A single arginine, set on a helix, stands out in an otherwise largely uncharged site on the target, carboxymethylenebutenolidase. The binder is a nanobody that reaches this site through its CDR2 and CDR3 loops. All structures and binding outcomes here are computed predictions rather than measurements.

Target sequence: MGETITLRGADGFEFSAYHEQAFTPRKGGVIVLQEIFGIDRHIRADVERWAKAGYEAIAPSLYDRRERHFTAAHDPEGLAAGVAHARATPLEQALTDIAACRDFLAARGKVFVVGYCYGGSLTWLSAAKVEGIAAAASYYGSLVQANAALRPLCPTIIHLGHTDPGIPADEVEKAVHEHNPDVPVYIYEGAGHGFNNDSPERYNEEAADLARARTRELFENA

Starting nanobody: QVQLVESGGGLVQAGGSLRLSCAASRRISDDYAMAWFRQAPGKEREFVAKIDWGKDITTYGDSVKGRFTISRDKGKNTVYLQMDSLKPEDTAVYYCAAGDIIFALGHPAEIEYWGQGTQVTVSS

Predicted starting complex, target first:
Amino acid sequence: MGETITLRGADGFEFSAYHEQAFTPRKGGVIVLQEIFGIDRHIRADVERWAKAGYEAIAPSLYDRRERHFTAAHDPEGLAAGVAHARATPLEQALTDIAACRDFLAARGKVFVVGYCYGGSLTWLSAAKVEGIAAAASYYGSLVQANAALRPLCPTIIHLGHTDPGIPADEVEKAVHEHNPDVPVYIYEGAGHGFNNDSPERYNEEAADLARARTRELFENA
Amino acid sequence: QVQLVESGGGLVQAGGSLRLSCAASRRISDDYAMAWFRQAPGKEREFVAKIDWGKDITTYGDSVKGRFTISRDKGKNTVYLQMDSLKPEDTAVYYCAAGDIIFALGHPAEIEYWGQGTQVTVSS
Repeated sequence: MGETITLRGADGFEFSAYHEQAFTPRKGGVIVLQEIFGIDRHIRADVERWAKAGYEAIAPSLYDRRERHFTAAHDPEGLAAGVAHARATPLEQALTDIAACRDFLAARGKVFVVGYCYGGSLTWLSAAKVEGIAAAASYYGSLVQANAALRPLCPTIIHLGHTDPGIPADEVEKAVHEHNPDVPVYIYEGAGHGFNNDSPERYNEEAADLARARTRELFENA
Repeated sequence: QVQLVESGGGLVQAGGSLRLSCAASRRISDDYAMAWFRQAPGKEREFVAKIDWGKDITTYGDSVKGRFTISRDKGKNTVYLQMDSLKPEDTAVYYCAAGDIIFALGHPAEIEYWGQGTQVTVSS
């Protein structure tokens, strides 16, 4: 099981992160970026999956400046609280915390970034703005389309659900490829927003399994 | 607090056109989008269209793409929905909505502010 550690970013703020050592000889380090619900059971499970796959994995608690150790249930009240915290967290502060995670992991090898929804947006931004990332995988990030002109500094892939009502997968692919023709954009038929989250109303096991396999292949070959 | 007030609903013949407006009570941040959702009788509220306030990026639901156009006037704090080639299936209460673009805004739970709704009825 992982443990909570404390890191300090360049702005001097100390924040918590969920951390797990690689279970096998270390292949690299992975930063796992949360959805709006904080470091919940889904994010902790993702850290553990990376650790089992041979990666030292860390998930920063991105809302700590507003509420330390925030986590919420996937219900209307939890969604509203998570939305409020994300809105109160400037993207530059989140990027500062991501860079601190990069510094922590980089001492021991290559660093990768993966993230989902809110974290999917931050993954795209990190790929373009945080140096020293060896590869990145973004899942259904709402800010990708508006920021499609940013150029990743590392090999980057994007996973989108075709039936996501708020993220128009075909238009996102077009916008990304206009400026970054070599960035793979994988569109999953029958999958909606949050298809990798195993909550009953969102999960698409086939899409999640394939997206996870593609992400692992990217990180192992980077 | 932001209050959203819709107008422009009404009765129209199939194949006709209608334009909805939604005025916001305060200036809309460039970090927000304004959107339209609709709710037909006996159905859940569904996404229709959104427009990013800062970058003017538009998104449409599949059932309205090519027929509806969302636009904005930043000076008037107003979003518009031009509805062309209307079908009886477009009959619904149309809701103006606003929320932070860090979220996809395709699900009602992600919306921060709602209007009271305006009825659109398309007769065959």

Numbering runs sequentially along each chain, not by an antibody scheme. At the start, the binder's I101 and I102 make backbone hydrogen bonds to target S142, and its E112 forms a salt bridge with the arginine, target R87. Every mutant is made from, and compared with, the best design so far.

## Mutant 1

What happens when CDR3 receives A104D and G106E?

The pair is predicted to be severely damaging. Binder A104 originally rests against target G166 and I167, while G106 grazes target P165 and G166. The mutant cannot be placed reliably, so it is only an inference that two carboxylates suit this loop poorly.

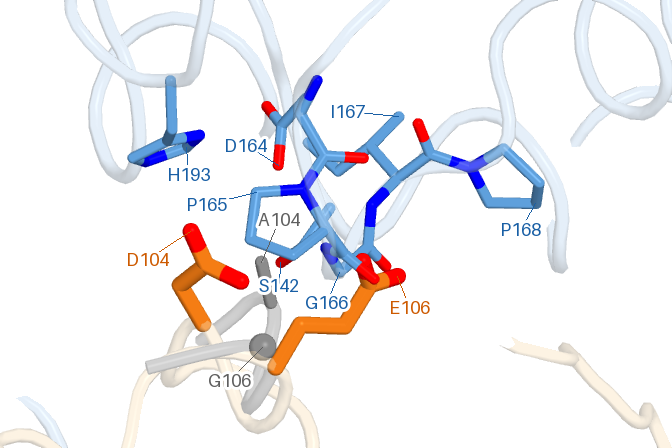
A104D and G106E are laid onto the earlier pose near target P165, G166 and I167, with old side chains gray, new ones orange and target residues blue. Here and below, any dashes link polar atoms that lie close in one sampled model; only those that persist from model to model count as bonds in the text.

## Mutant 2

How does the nanobody fare with T59I and A104Y?

It fares far worse in the prediction. T59, in CDR2, normally lies against target P168, but no dependable pose emerges after the change. Tyrosine may be too bulky for alanine's place beside target G166 and I167, although T59I could also contribute.

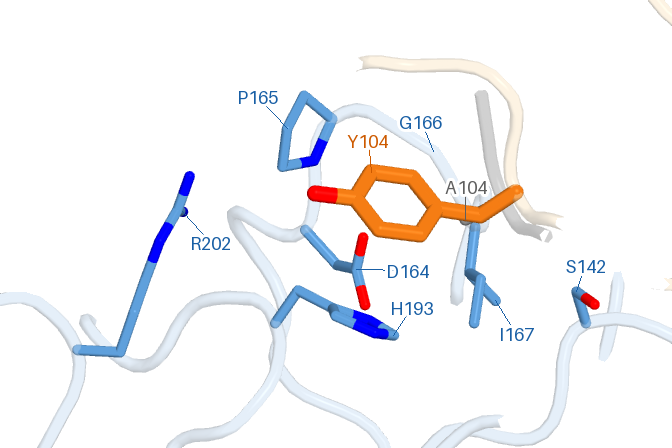
A104Y is shown with target G166, I167 and H193.

## Mutant 3

What follows from D52F in CDR2 and H107N in CDR3?

Together they are predicted to be advantageous, and both are carried forward. Binder D52 hardly reaches target A146, whereas F52 packs against it, plausibly because a ring suits a methyl group better than a carboxylate does. N107 brushes target L79, where H107 had no steady contact, so either mutation may help.

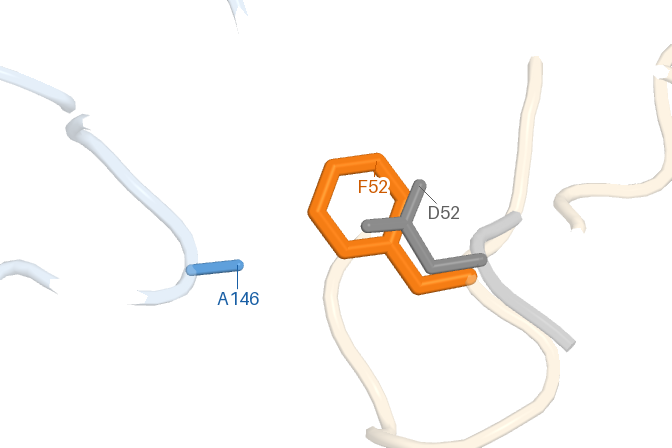
D52F is shown beside target A146.

## Mutant 4

What does F103N do on its own?

This CDR3 mutation is predicted to be highly damaging. The binder's phenylalanine sits against target I36, V83, A86 and R87, and with asparagine the complex has no reliable pose. A short polar amide probably cannot replace the ring on this mostly hydrophobic patch.

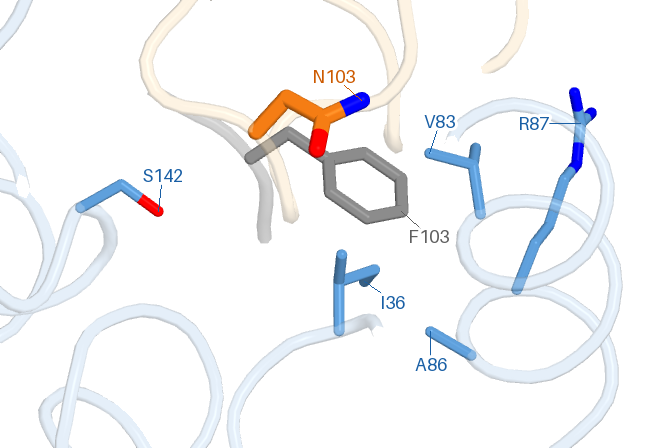
F103N is shown among target I36, V83, A86 and R87.

## Mutant 5

How do G106N and E110A, both in CDR3, affect the design?

Their predicted effect is damaging. N106 settles against target P165 and G166, which glycine only grazed, and A110 skims target V83 and R87, where glutamate skimmed V83. Binder A104 meanwhile loses target I167. These mixed changes do not clearly explain the decline.

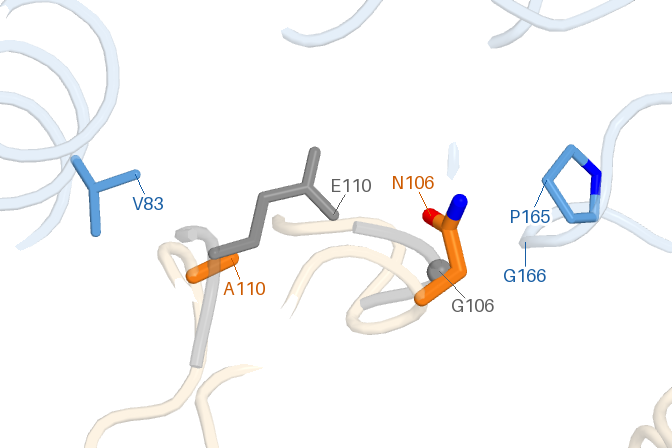
G106N and E110A appear with target V83, P165 and G166.

## Mutant 6

What if the neighbouring mutations F103D and A104S are combined?

A severely damaging result is predicted, with no trustworthy pose. Binder F103 had covered the patch around target V83, and A104 had met target G166 and I167. Both positions become polar, and burying aspartate is generally costly. Given F103N, losing the ring may be explanation enough.

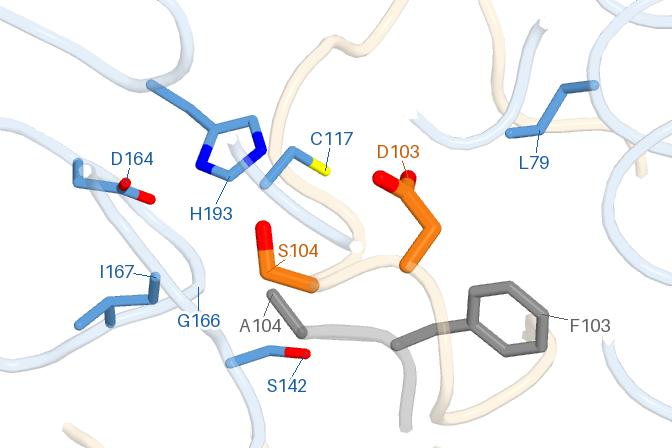
F103D and A104S appear with target L79, S142, G166 and I167.

## Mutant 7

Where do T58D and F103T leave the design?

They are predicted to be damaging. T103 holds on to target I36 but gives up V83, A86 and R87, suggesting that threonine is too small to span the patch. In CDR2, D58 just reaches target E171, where T58 had no steady partner. New packing of binder D100 on target R87 and binder E110 on target L79 apparently fails to compensate.

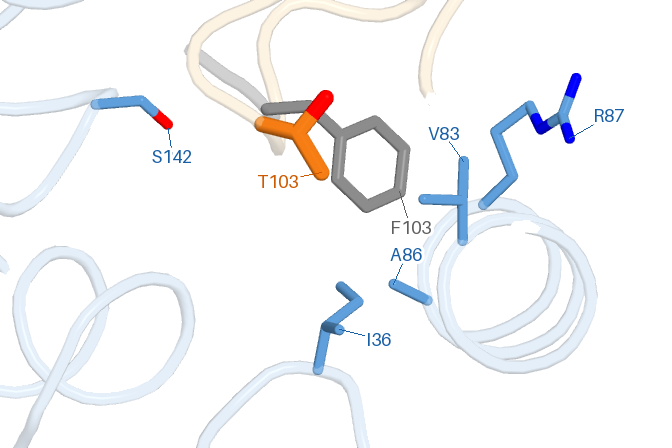
F103T is shown with target I36, V83, A86 and R87.

## Mutant 8

What is the effect of K55L in CDR2?

Leucine here is predicted to be damaging. Binder K55 donates a hydrogen bond to the backbone of target A146, while L55 can only lean against that residue. The polar bond seems the more valuable contact in this design, and mutant 3 remains the best design so far.

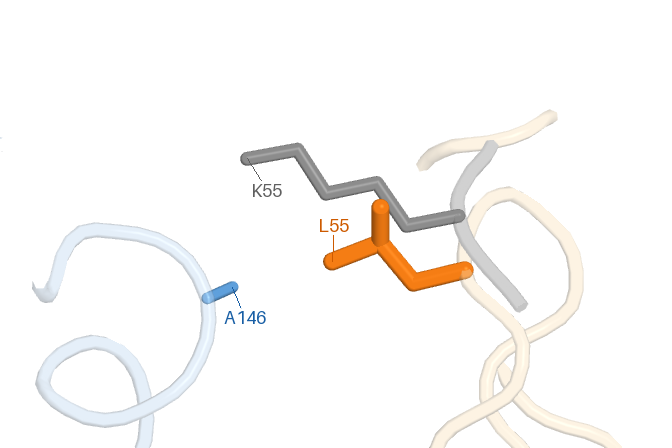
K55L is shown beside target A146.

## Mutant 9

How does G106T perform alone?

It is predicted to be advantageous and is kept. T106 packs against target G166, which glycine scarcely touched, and this closer fit may explain the gain. Binder A104 again loses target I167, so that loss alone is unlikely to explain mutant 5, where asparagine's shape or E110A may be responsible.

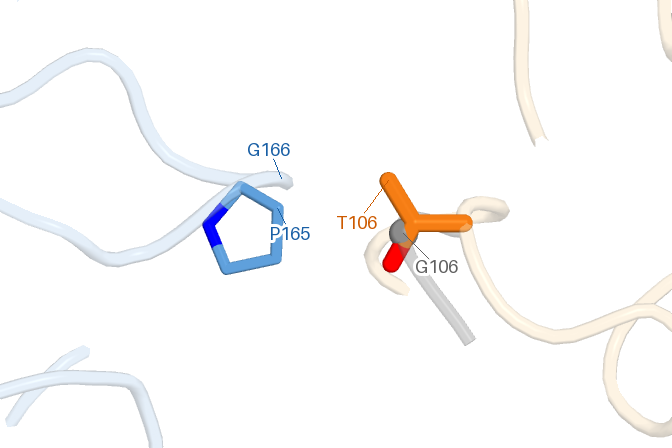
G106T is shown with target P165 and G166.

## Mutant 10

What comes of adding D100N and A104I to CDR3?

The combination is predicted to be advantageous and becomes the best design so far. Where A104 touched only target G166, I104 also reaches target I167 and H193, although binder T106 slips off target G166. Position 100 has no steady contact before or after. Better filling by isoleucine is a plausible cause, but removing the charge at 100 could matter too.

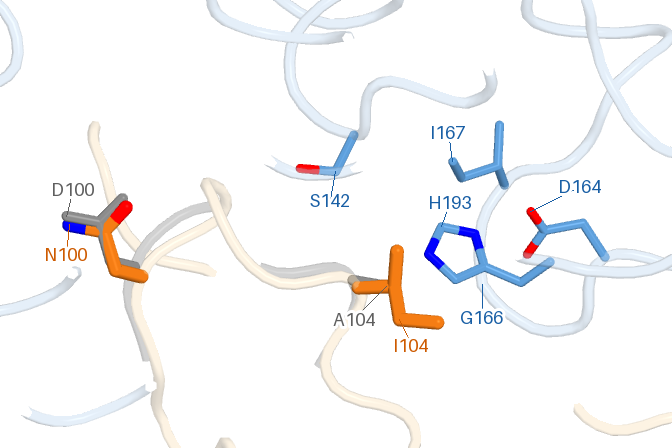
A104I and D100N are shown, along with target G166, I167 and H193.

## Mutant 11

How does the interface respond to F103W and I104M?

The prediction is strongly damaging, and no convincing pose remains. Binder F103 had fitted against target I36, V83 and A86, and I104 against target G166, I167 and H193. Both replacements are hydrophobic, so the wider ring or the longer, unbranched chain may be a mismatch of shape.

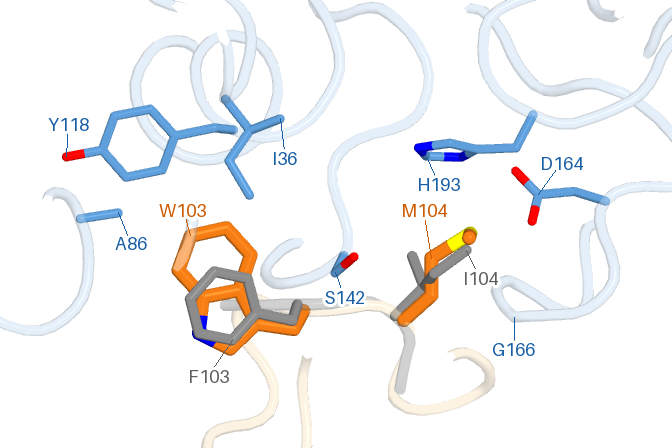
F103W and I104M appear with target I36, A86, G166 and H193.

## Mutant 12

What results from F52D, I104R and E112D?

The trio is predicted to be very damaging. R104 keeps isoleucine's partners and adds a salt bridge to target D164 and a hydrogen bond to target H193. D112 preserves the bridge to target R87, which binder F103 now touches too. However, D52 nearly loses target A146, binder K55 loses its hydrogen bond there, and binder T106 leaves target P165. These losses, or the cost of burying arginine, may outweigh the new bonds.

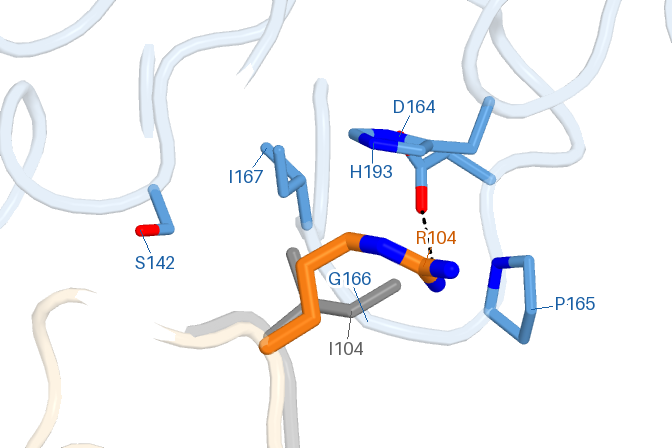
I104R is shown with target D164, G166, I167 and H193.

## Mutant 13

What do F52Y, I101A and I104G do together?

They are predicted to be severely damaging. Y52 stays on target A146 and adds a hydrogen bond to the backbone of target S142. A101 keeps its backbone bond to target S142 but loses target L143, while G104 trades isoleucine's packing for faint contact with target S142 and G166. Trimming both isoleucines probably leaves gaps under CDR3.

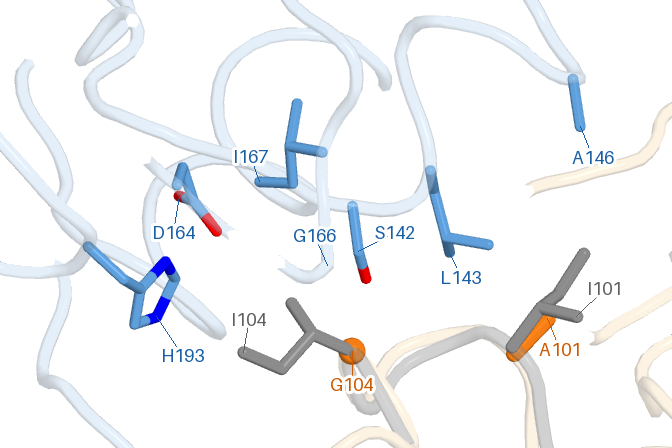
I104G and I101A appear with target S142, L143, G166 and I167.

## Mutant 14

How do I57Y, I104T and I111L change matters?

This set is predicted to be advantageous, and all are kept. In CDR2, Y57 retains target Q145 and exchanges target A146 for A175. T104 holds only target I167 of isoleucine's partners, and L111, like I111, merely skims target R87. Tyrosine's longer reach may help, but the contacts do not single out a cause.

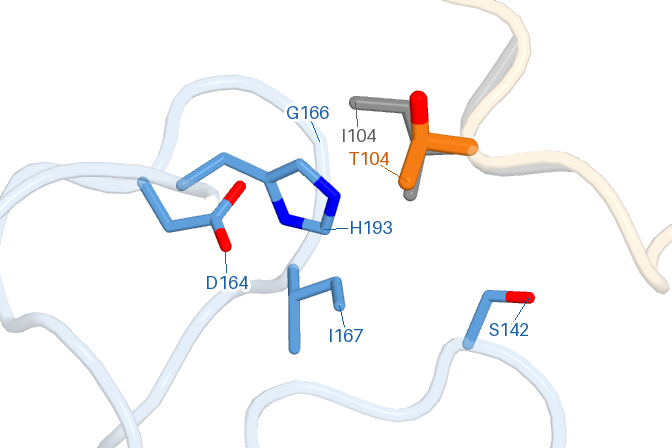
I104T is shown with target G166, I167 and H193.

## The resulting design

Mutant 14 is the best overall and is predicted to be far better than the start. It carries D52F, I57Y, D100N, A104T, G106T, H107N and I111L.

Final nanobody: QVQLVESGGGLVQAGGSLRLSCAASRRISDDYAMAWFRQAPGKEREFVAKIFWGKDYTTYGDSVKGRFTISRDKGKNTVYLQMDSLKPEDTAVYYCAAGNIIFTLTNPAELEYWGQGTQVTVSS

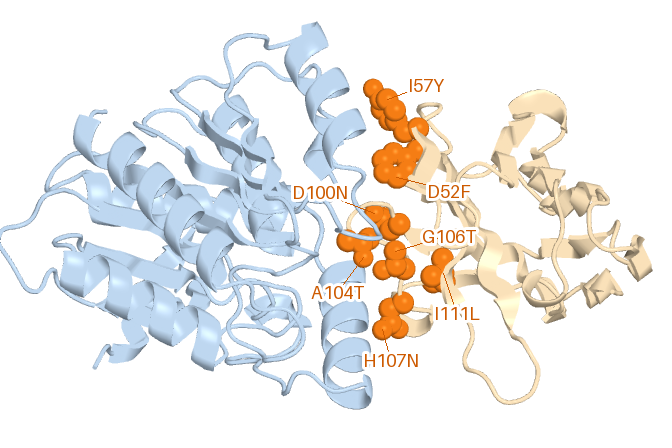
The whole final complex shows the target in pale blue, the binder in pale orange and side chains that differ from the start as orange spheres.

The predictions favor an interface built around binder positions 101 to 104. I101 and I102 combine backbone bonds to target S142 with hydrophobic packing on target L143, and phenylalanine at 103 covers target I36, V83, A86 and R87. At 104, the favored designs carry a compact, branched isoleucine or threonine, though no mutant isolates that position. Threonine is preferred to glycine at 106.

Around this core, the favored binder sets aromatic F52 and Y57 against target A146, Q145 and A175, and N107 and A109 against target L79. It keeps T59 on target P168, K50 bonded to the backbone of target G166, and acidic E112 paired with target R87.

The predictions argue against replacing F103 or putting leucine at 55 and, less certainly, against trimming I101 or placing a charge, a large ring or glycine at 104. They favor preserving close nonpolar packing over gaining polar bonds at its expense.